The target is the flagellar protein FliT from Selenomonas.

Target sequence: MSAELTKAKANWQLYYTLTQEMLKFIDRDDVDEFLELEQQRSELVERMKALPETEDYRKTAECQELVQKIKPLDMQVVYKAKAWLNRSRQQNATVHAYDIQGVNKLGNIFNKKY

Starting nanobody, numbered sequentially along its chain: QVQLVESGGGSVQAGGSLRLSCVASGDISDIKPVGWFRQAPGKEREGVAALQIESGSPYYADSVKGRFTVSLDNAKNTVYLQMNSLKPEDTALYYCAAATSPFLSLRRYDRAKYWGQGTQVTVSA

Modelled complex:
Amino acid sequence: MSAELTKAKANWQLYYTLTQEMLKFIDRDDVDEFLELEQQRSELVERMKALPETEDYRKTAECQELVQKIKPLDMQVVYKAKAWLNRSRQQNATVHAYDIQGVNKLGNIFNKKY
Amino acid sequence: QVQLVESGGGSVQAGGSLRLSCVASGDISDIKPVGWFRQAPGKEREGVAALQIESGSPYYADSVKGRFTVSLDNAKNTVYLQMNSLKPEDTALYYCAAATSPFLSLRRYDRAKYWGQGTQVTVSA
């Protein structure tokens, strides 16, 4: 496996790990850590988009399995974050404009069927 | 146990550059993120930059984005912080930190398991 493809694999695995951690923190109402991780994950996504091998690894059977694990977690993150935002809007007017899109930022890279 | 040893601190005028080094030794196989924190007099310790070792993915505090670069030399077990365009506000004791958990928080320092003793950076107006 090339160095670039190895990096792409590590990036996909890190995305999965960060998403798992985000769920733990939103479940505990630790919003500051959740937002920290969302920022880290968003920056990771930009690096993934900039690496052509991200899509090459996405096509592998290994990554296809990983994405099947990521999808339900990402849906839970989005659902729980929206629920938190709704409670916060009623209690705190300073919480606004937060974008909770998850893997949608990867667009075709994540959603494309191979 | 893990030991982290920082070096490269010093005094520089505003606009200058410094490069910090952190050499890791000991049982480092379980370390996942590594990064840099700083503490100015009278302030809480804050995260500056960190890097995921496996992916090489860096992340930065907003206050240093575009000026600081974190990098890793796996062969030397050394993490670097290249600090450019330094400002007096960057004056602080800089610490290397590492964790066995999946990430370091730049907003909280209680995620770090191992700390160096720090290296002083002083930026004159």

All structures and binding effects here are computed predictions, not measurements.

Q: In the binder's CDR3, L104 hydrogen-bonds through its backbone to target Q40. Is L104->F predicted to enhance affinity, be neutral, or be detrimental?

A: Detrimental. F104 only grazes Q40, and neighboring F103 trades target F25 for T17 and L18. The rigid ring may displace the loop.

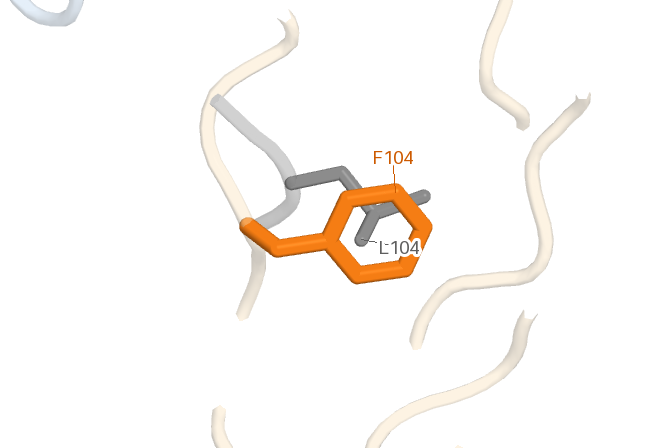
L104->F, with no target residue near enough to draw; close-ups show old side chains in gray, new ones in orange and target residues in blue. In every panel, a dashed line is a polar contact in that particular model; a bond that most other predictions lack is treated as absent in the text.

Q: Binder S57, in CDR2, hydrogen-bonds to target N11, while F103 lies against target E21, F25 and L37. What happens to predicted binding with S57->N and F103->W?

A: It probably deteriorates, and no reliable pose emerges. Tryptophan may be too large here, but either substitution could be responsible.

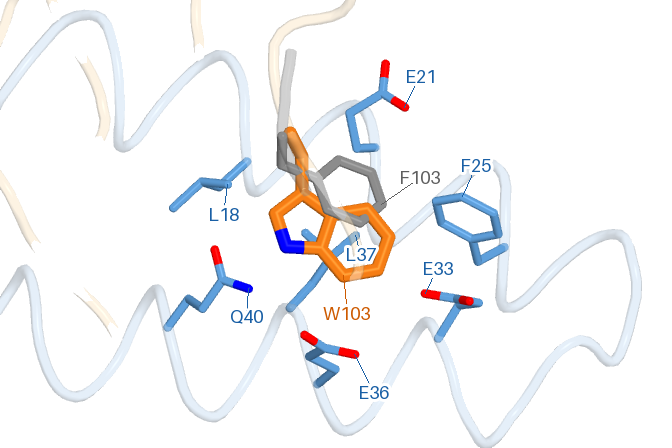
F103->W, with target E21, F25 and L37.

Q: In CDR2, binder S55 rests against target A10. How would S55->V change the modelled interaction?

A: It would weaken it. V55 touches A10 and N11, but binder S57 loses its hydrogen bond to N11. A branched side chain may sit awkwardly in this turn.

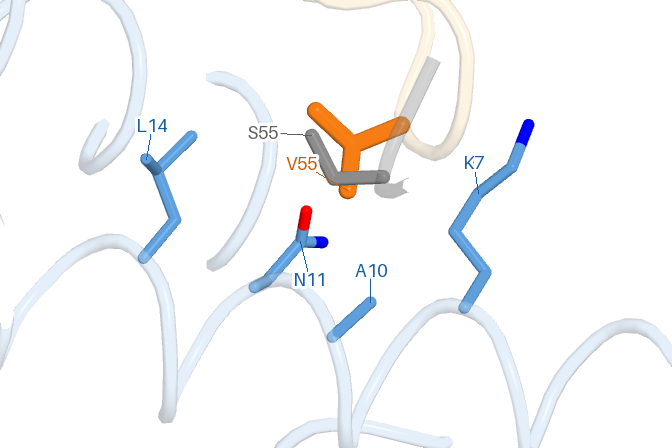
S55->V, with target A10 and N11.

Q: Next along CDR2, G56 has no lasting target contact and P58 leans on target R47. How do G56->L and P58->D look for predicted binding?

A: Very poor, with no dependable pose. Glycine and proline both shape turns, so replacing either could distort the loop.

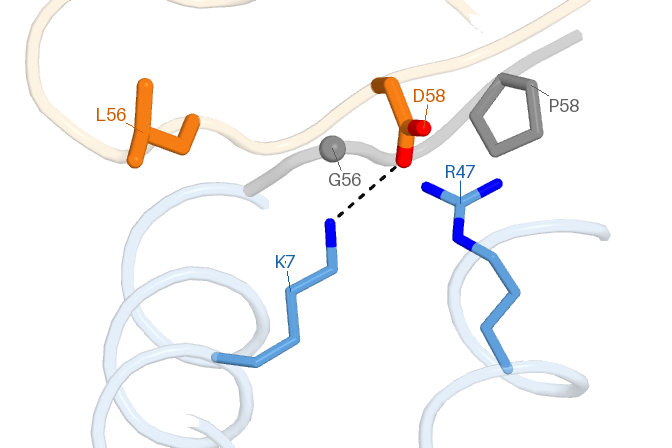
G56->L and P58->D, with target K7 and R47.

Q: In CDR3, R108 forms salt bridges with target D30 and E33, and R111 rests on target F25. How should we classify the predicted effect of R108->G with R111->G?

A: Strongly detrimental, leaving the placement uncertain. The pair strips positive charge facing an acidic patch and probably loosens the loop.

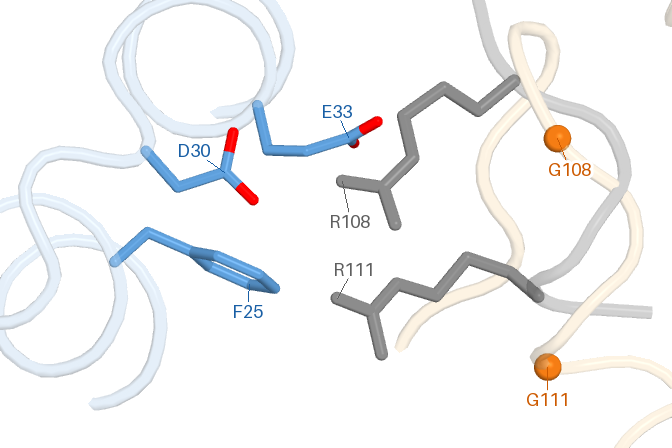
R108->G and R111->G, with target F25, D30 and E33.

Q: Y59, in the binder's CDR2, lies against target Q40. What happens to modelled binding with Y59->A?

A: It probably deteriorates. A59 still reaches Q40, but the binder's S57 bond to target N11 and R107 contact with target L35 disappear. The ring may help seat the binder.

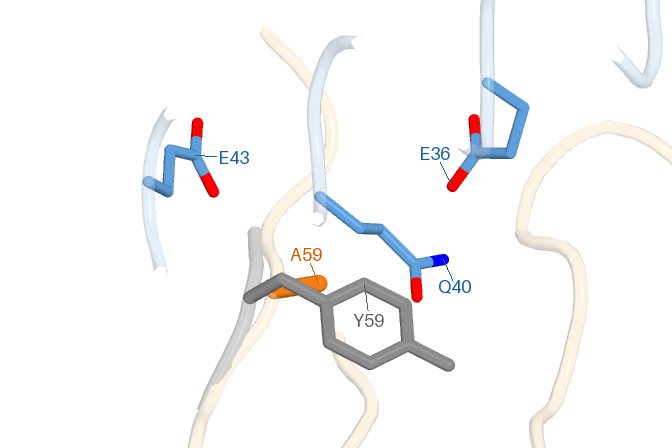
Y59->A, with target E36, Q40 and E43.

Q: Return to binder R111, resting on target F25. How would R111->V alone change the predicted interaction?

A: It would weaken it greatly, and no trustworthy pose remains. Losing this arginine is costly even with R108 intact, perhaps because its length or charge supports CDR3.

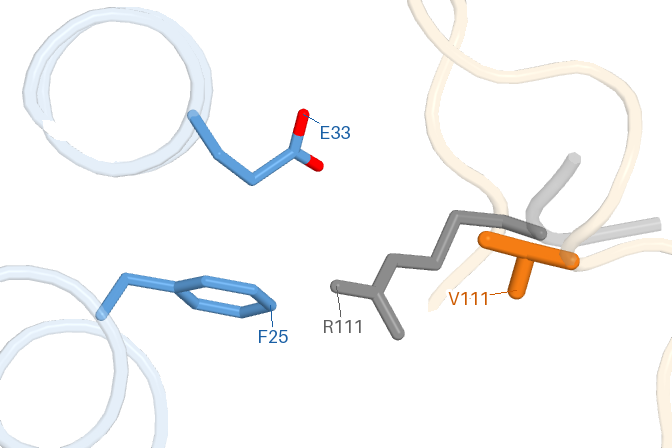
R111->V, with target F25 and E33.

Q: Binder Q52, in CDR2, touches target L14. How does Q52->Y look for predicted binding?

A: Very promising: binding improves greatly. Y52 keeps L14 and adds a hydrogen bond to target Q40, while binder D62 gains one to target Q39. Tyrosine likely suits this spot because its ring covers the leucine while its hydroxyl reaches a polar partner. This becomes the best design so far.

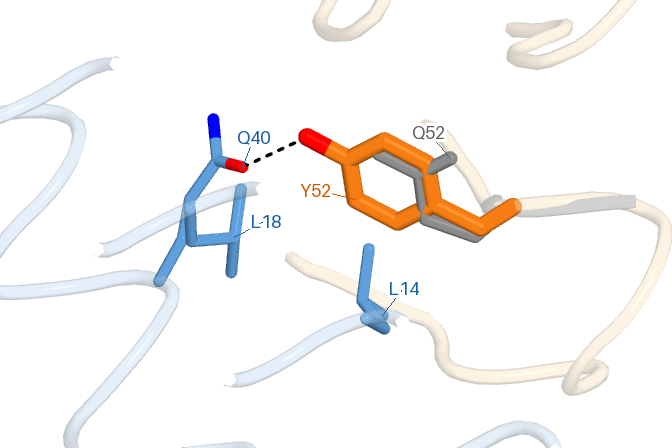
Q52->Y, with target L14, L18 and Q40.

Q: With Y52 in place, binder S55 still touches target A10. How do we classify the predicted effect of S55->V now?

A: Strongly detrimental. V55 keeps A10, while distant binder R107 loses its hydrogen bond to the backbone of target D32. The local contacts do not explain so large a drop.

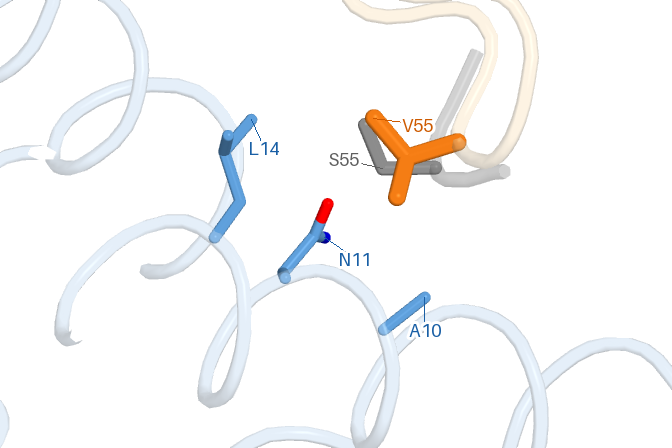
S55->V, with target A10, N11 and L14.

Q: Binder Y59 touches target Q40, and the backbone of L106, in CDR3, bonds to target E36. What happens to predicted binding with Y59->F and L106->G?

A: It probably deteriorates. Both contacts survive and F59 adds target E43, but binder R107 loses its hold on target D32 and L35, while binder R108 and R111 approach the like-charged target R28. Glycine may let CDR3 drift, though the missing hydroxyl could also matter.

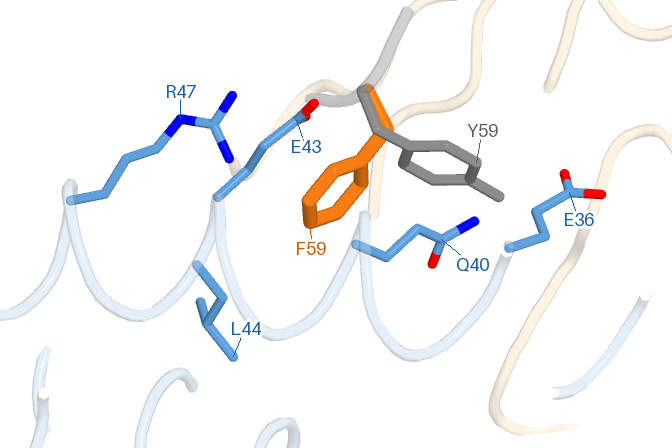
Y59->F, with target E36, Q40 and E43.

Q: Binder S57 bonds to target N11, while P58 touches target R47 and bonds to it through the backbone. How would S57->R and P58->L change the modelled interaction?

A: They would weaken it sharply, leaving no credible pose. Arginine might be repelled by R47, or the loop may need its proline; this round cannot separate the two.

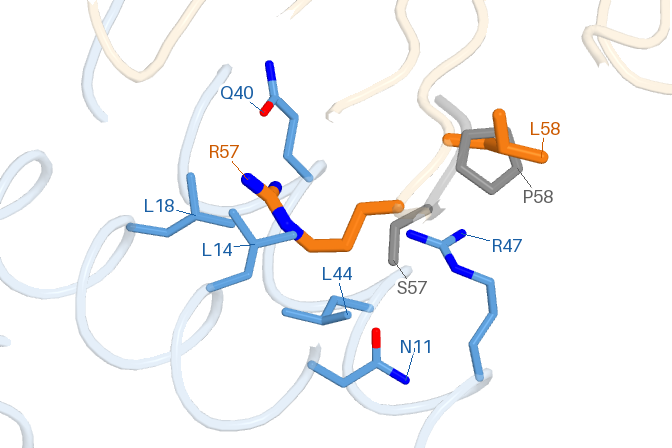
S57->R and P58->L laid onto the earlier design's pose, with target N11, L44 and R47.

Q: Again, binder S57 bonds to target N11, and the L104 backbone to target Q40. How do S57->L and L104->M look for predicted binding?

A: Promising: binding improves. L57 gives up N11 and nestles among target L14, E43, L44 and R47, while M104 retains the Q40 bond. The backbone bond to R47 passes from binder P58 to G56, and binder Y59 spreads onto target E36 and Q39, although the D62 bond to Q39 goes. Burying leucine among leucines is a plausible cause, but neither substitution is tested alone. Both join Y52 in the best design so far.

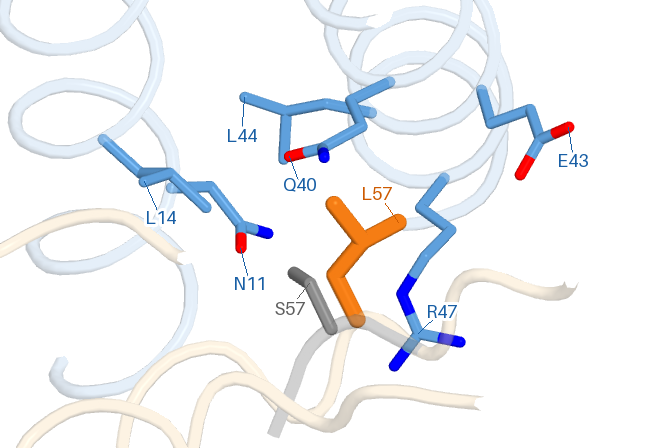
S57->L, with target L14, E43, L44 and R47.

Q: Binder S55 now touches target A10 and N11. In CDR3, R107 forms salt bridges with target D32 and E33 and a backbone bond to target E36. What class of predicted effect do S55->V and R107->N have?

A: Detrimental. V55 touches A10 and L14, and N107 hydrogen-bonds to D32 and E36 without the salt bridges. Binder P58 slips off target R47, and Y59 off E36 and Q39. Earlier rounds make valine the likelier cause.

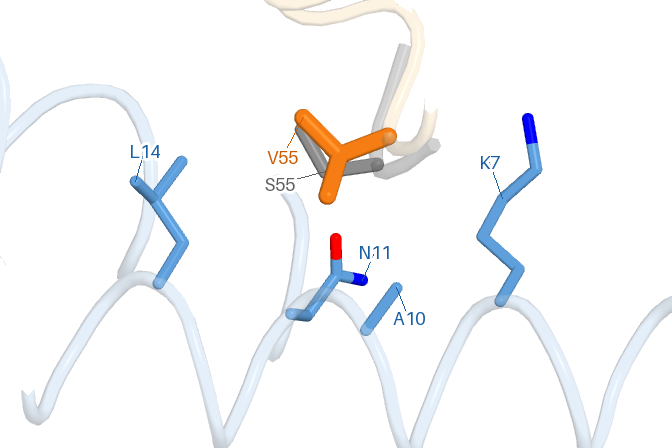
S55->V, with target A10, N11 and L14.

Q: Binder S55 touches target A10 and N11, whereas Y109, in CDR3, has no persistent target contact. What happens to predicted binding with S55->V and Y109->P?

A: It probably deteriorates. V55 adds target L14 and a backbone bond to target K7, and P109 stays off the interface. Binder P58 and Y59 lose the same contacts as last round, suggesting that valine shifts CDR2.

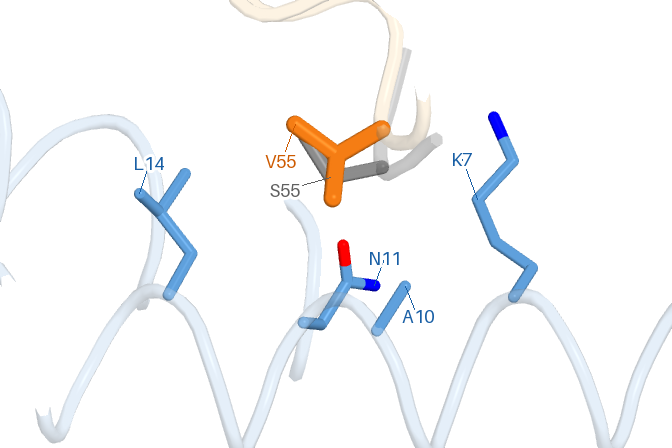
S55->V, with target K7, A10, N11 and L14.

Q: Binder R107 engages target D32, E33 and E36, while Y109 has no steady partner. How would R107->N and Y109->P change the modelled interaction?

A: They likely wouldn't change it. N107 holds only E36, by hydrogen bonding, and P109 remains uninvolved. The salt bridges seem dispensable, which points further to valine in the previous two rounds. The best design so far stays.

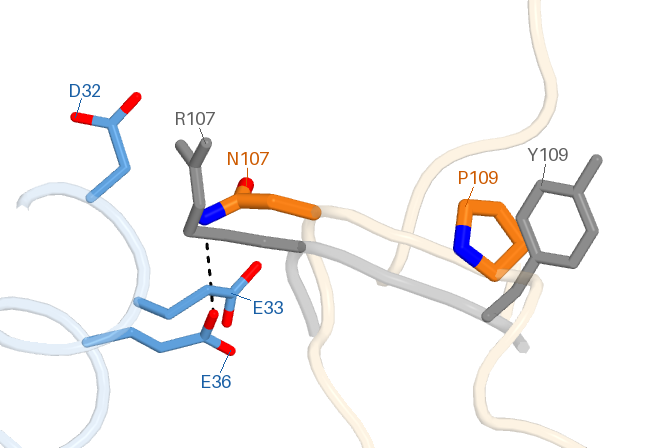
R107->N and Y109->P, with target D32, E33 and E36.

Q: Binder Y52 lies against target L14 and Q40 and hydrogen-bonds to the latter. How does Y52->L look for predicted binding?

A: Very poor; the binder finds no convincing pose. Leucine lacks the reach and the hydroxyl, so hydrophobicity alone seems insufficient here.

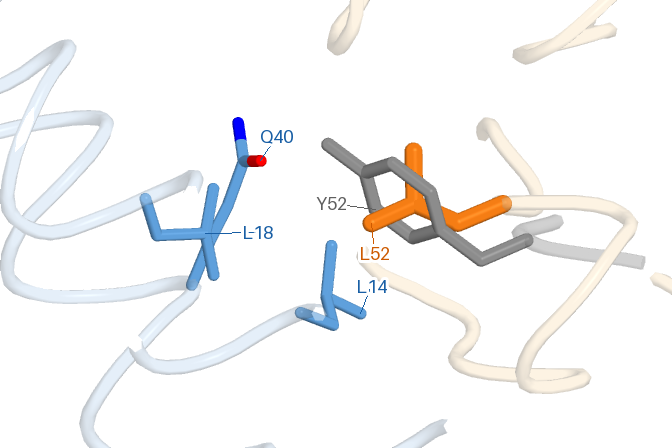
Y52->L, with target L14, L18 and Q40.

Q: Binder K32, in CDR1, makes no regular target contact, while R107 engages target D32, E33 and E36. How should we classify the predicted effect of K32->N with R107->N?

A: Neutral, so neither is kept. N32 stays off the interface, and N107 bonds to E36 through backbone and side chain. Binder Y59 loses target E36, Q39 and E43 without evident cost. Holding E36 may be enough at position 107.

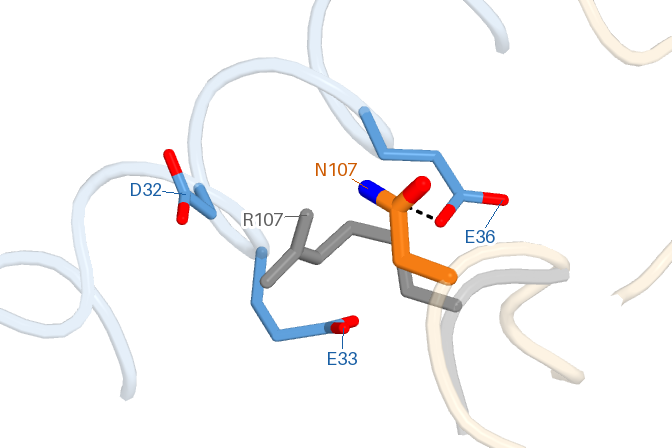
R107->N, with target D32, E33 and E36.

The best design overall carries Q52->Y, S57->L and L104->M. It is predicted to bind far better than the start, with a confidently modelled interface.

Final sequence: QVQLVESGGGSVQAGGSLRLSCVASGDISDIKPVGWFRQAPGKEREGVAALYIESGLPYYADSVKGRFTVSLDNAKNTVYLQMNSLKPEDTALYYCAAATSPFMSLRRYDRAKYWGQGTQVTVSA

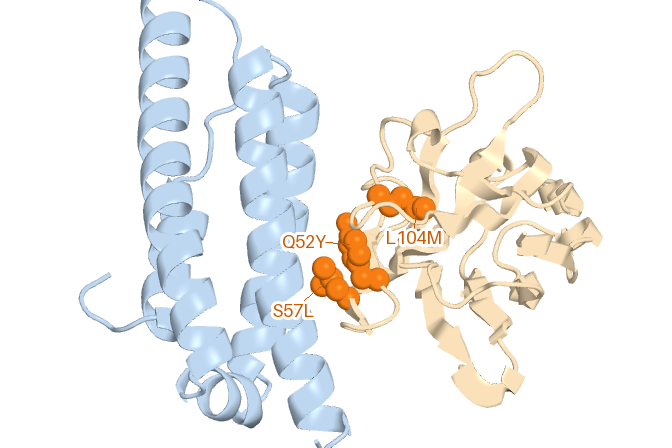
The final complex, with the target pale blue, the binder pale orange and the changed side chains as orange spheres.

What does this largely helical target surface want? The predictions most clearly favor tyrosine at binder position 52, spanning target L14 and Q40. They also favor leucine at 57, against target L14 and L44, together with flexible methionine at 104. The rest of CDR2 does best with small S55, turn-shaping G56 and P58, and aromatic Y59.

In CDR3, the favored design keeps F103 against target F25 and L37, backbone bonds from 104 and 106 to target Q40 and E36, and S105 and R108 facing target E33 and D30. Position 107 accepts arginine or asparagine. R111 is worth keeping, although its final position near the like-charged target R28 does not explain why.

The predictions argue against valine at 55 or 111, leucine at 52, alanine at 59 and phenylalanine at 104. Replacing G56, P58, F103, L106 or R108 also looks risky, though each is tested only alongside another substitution.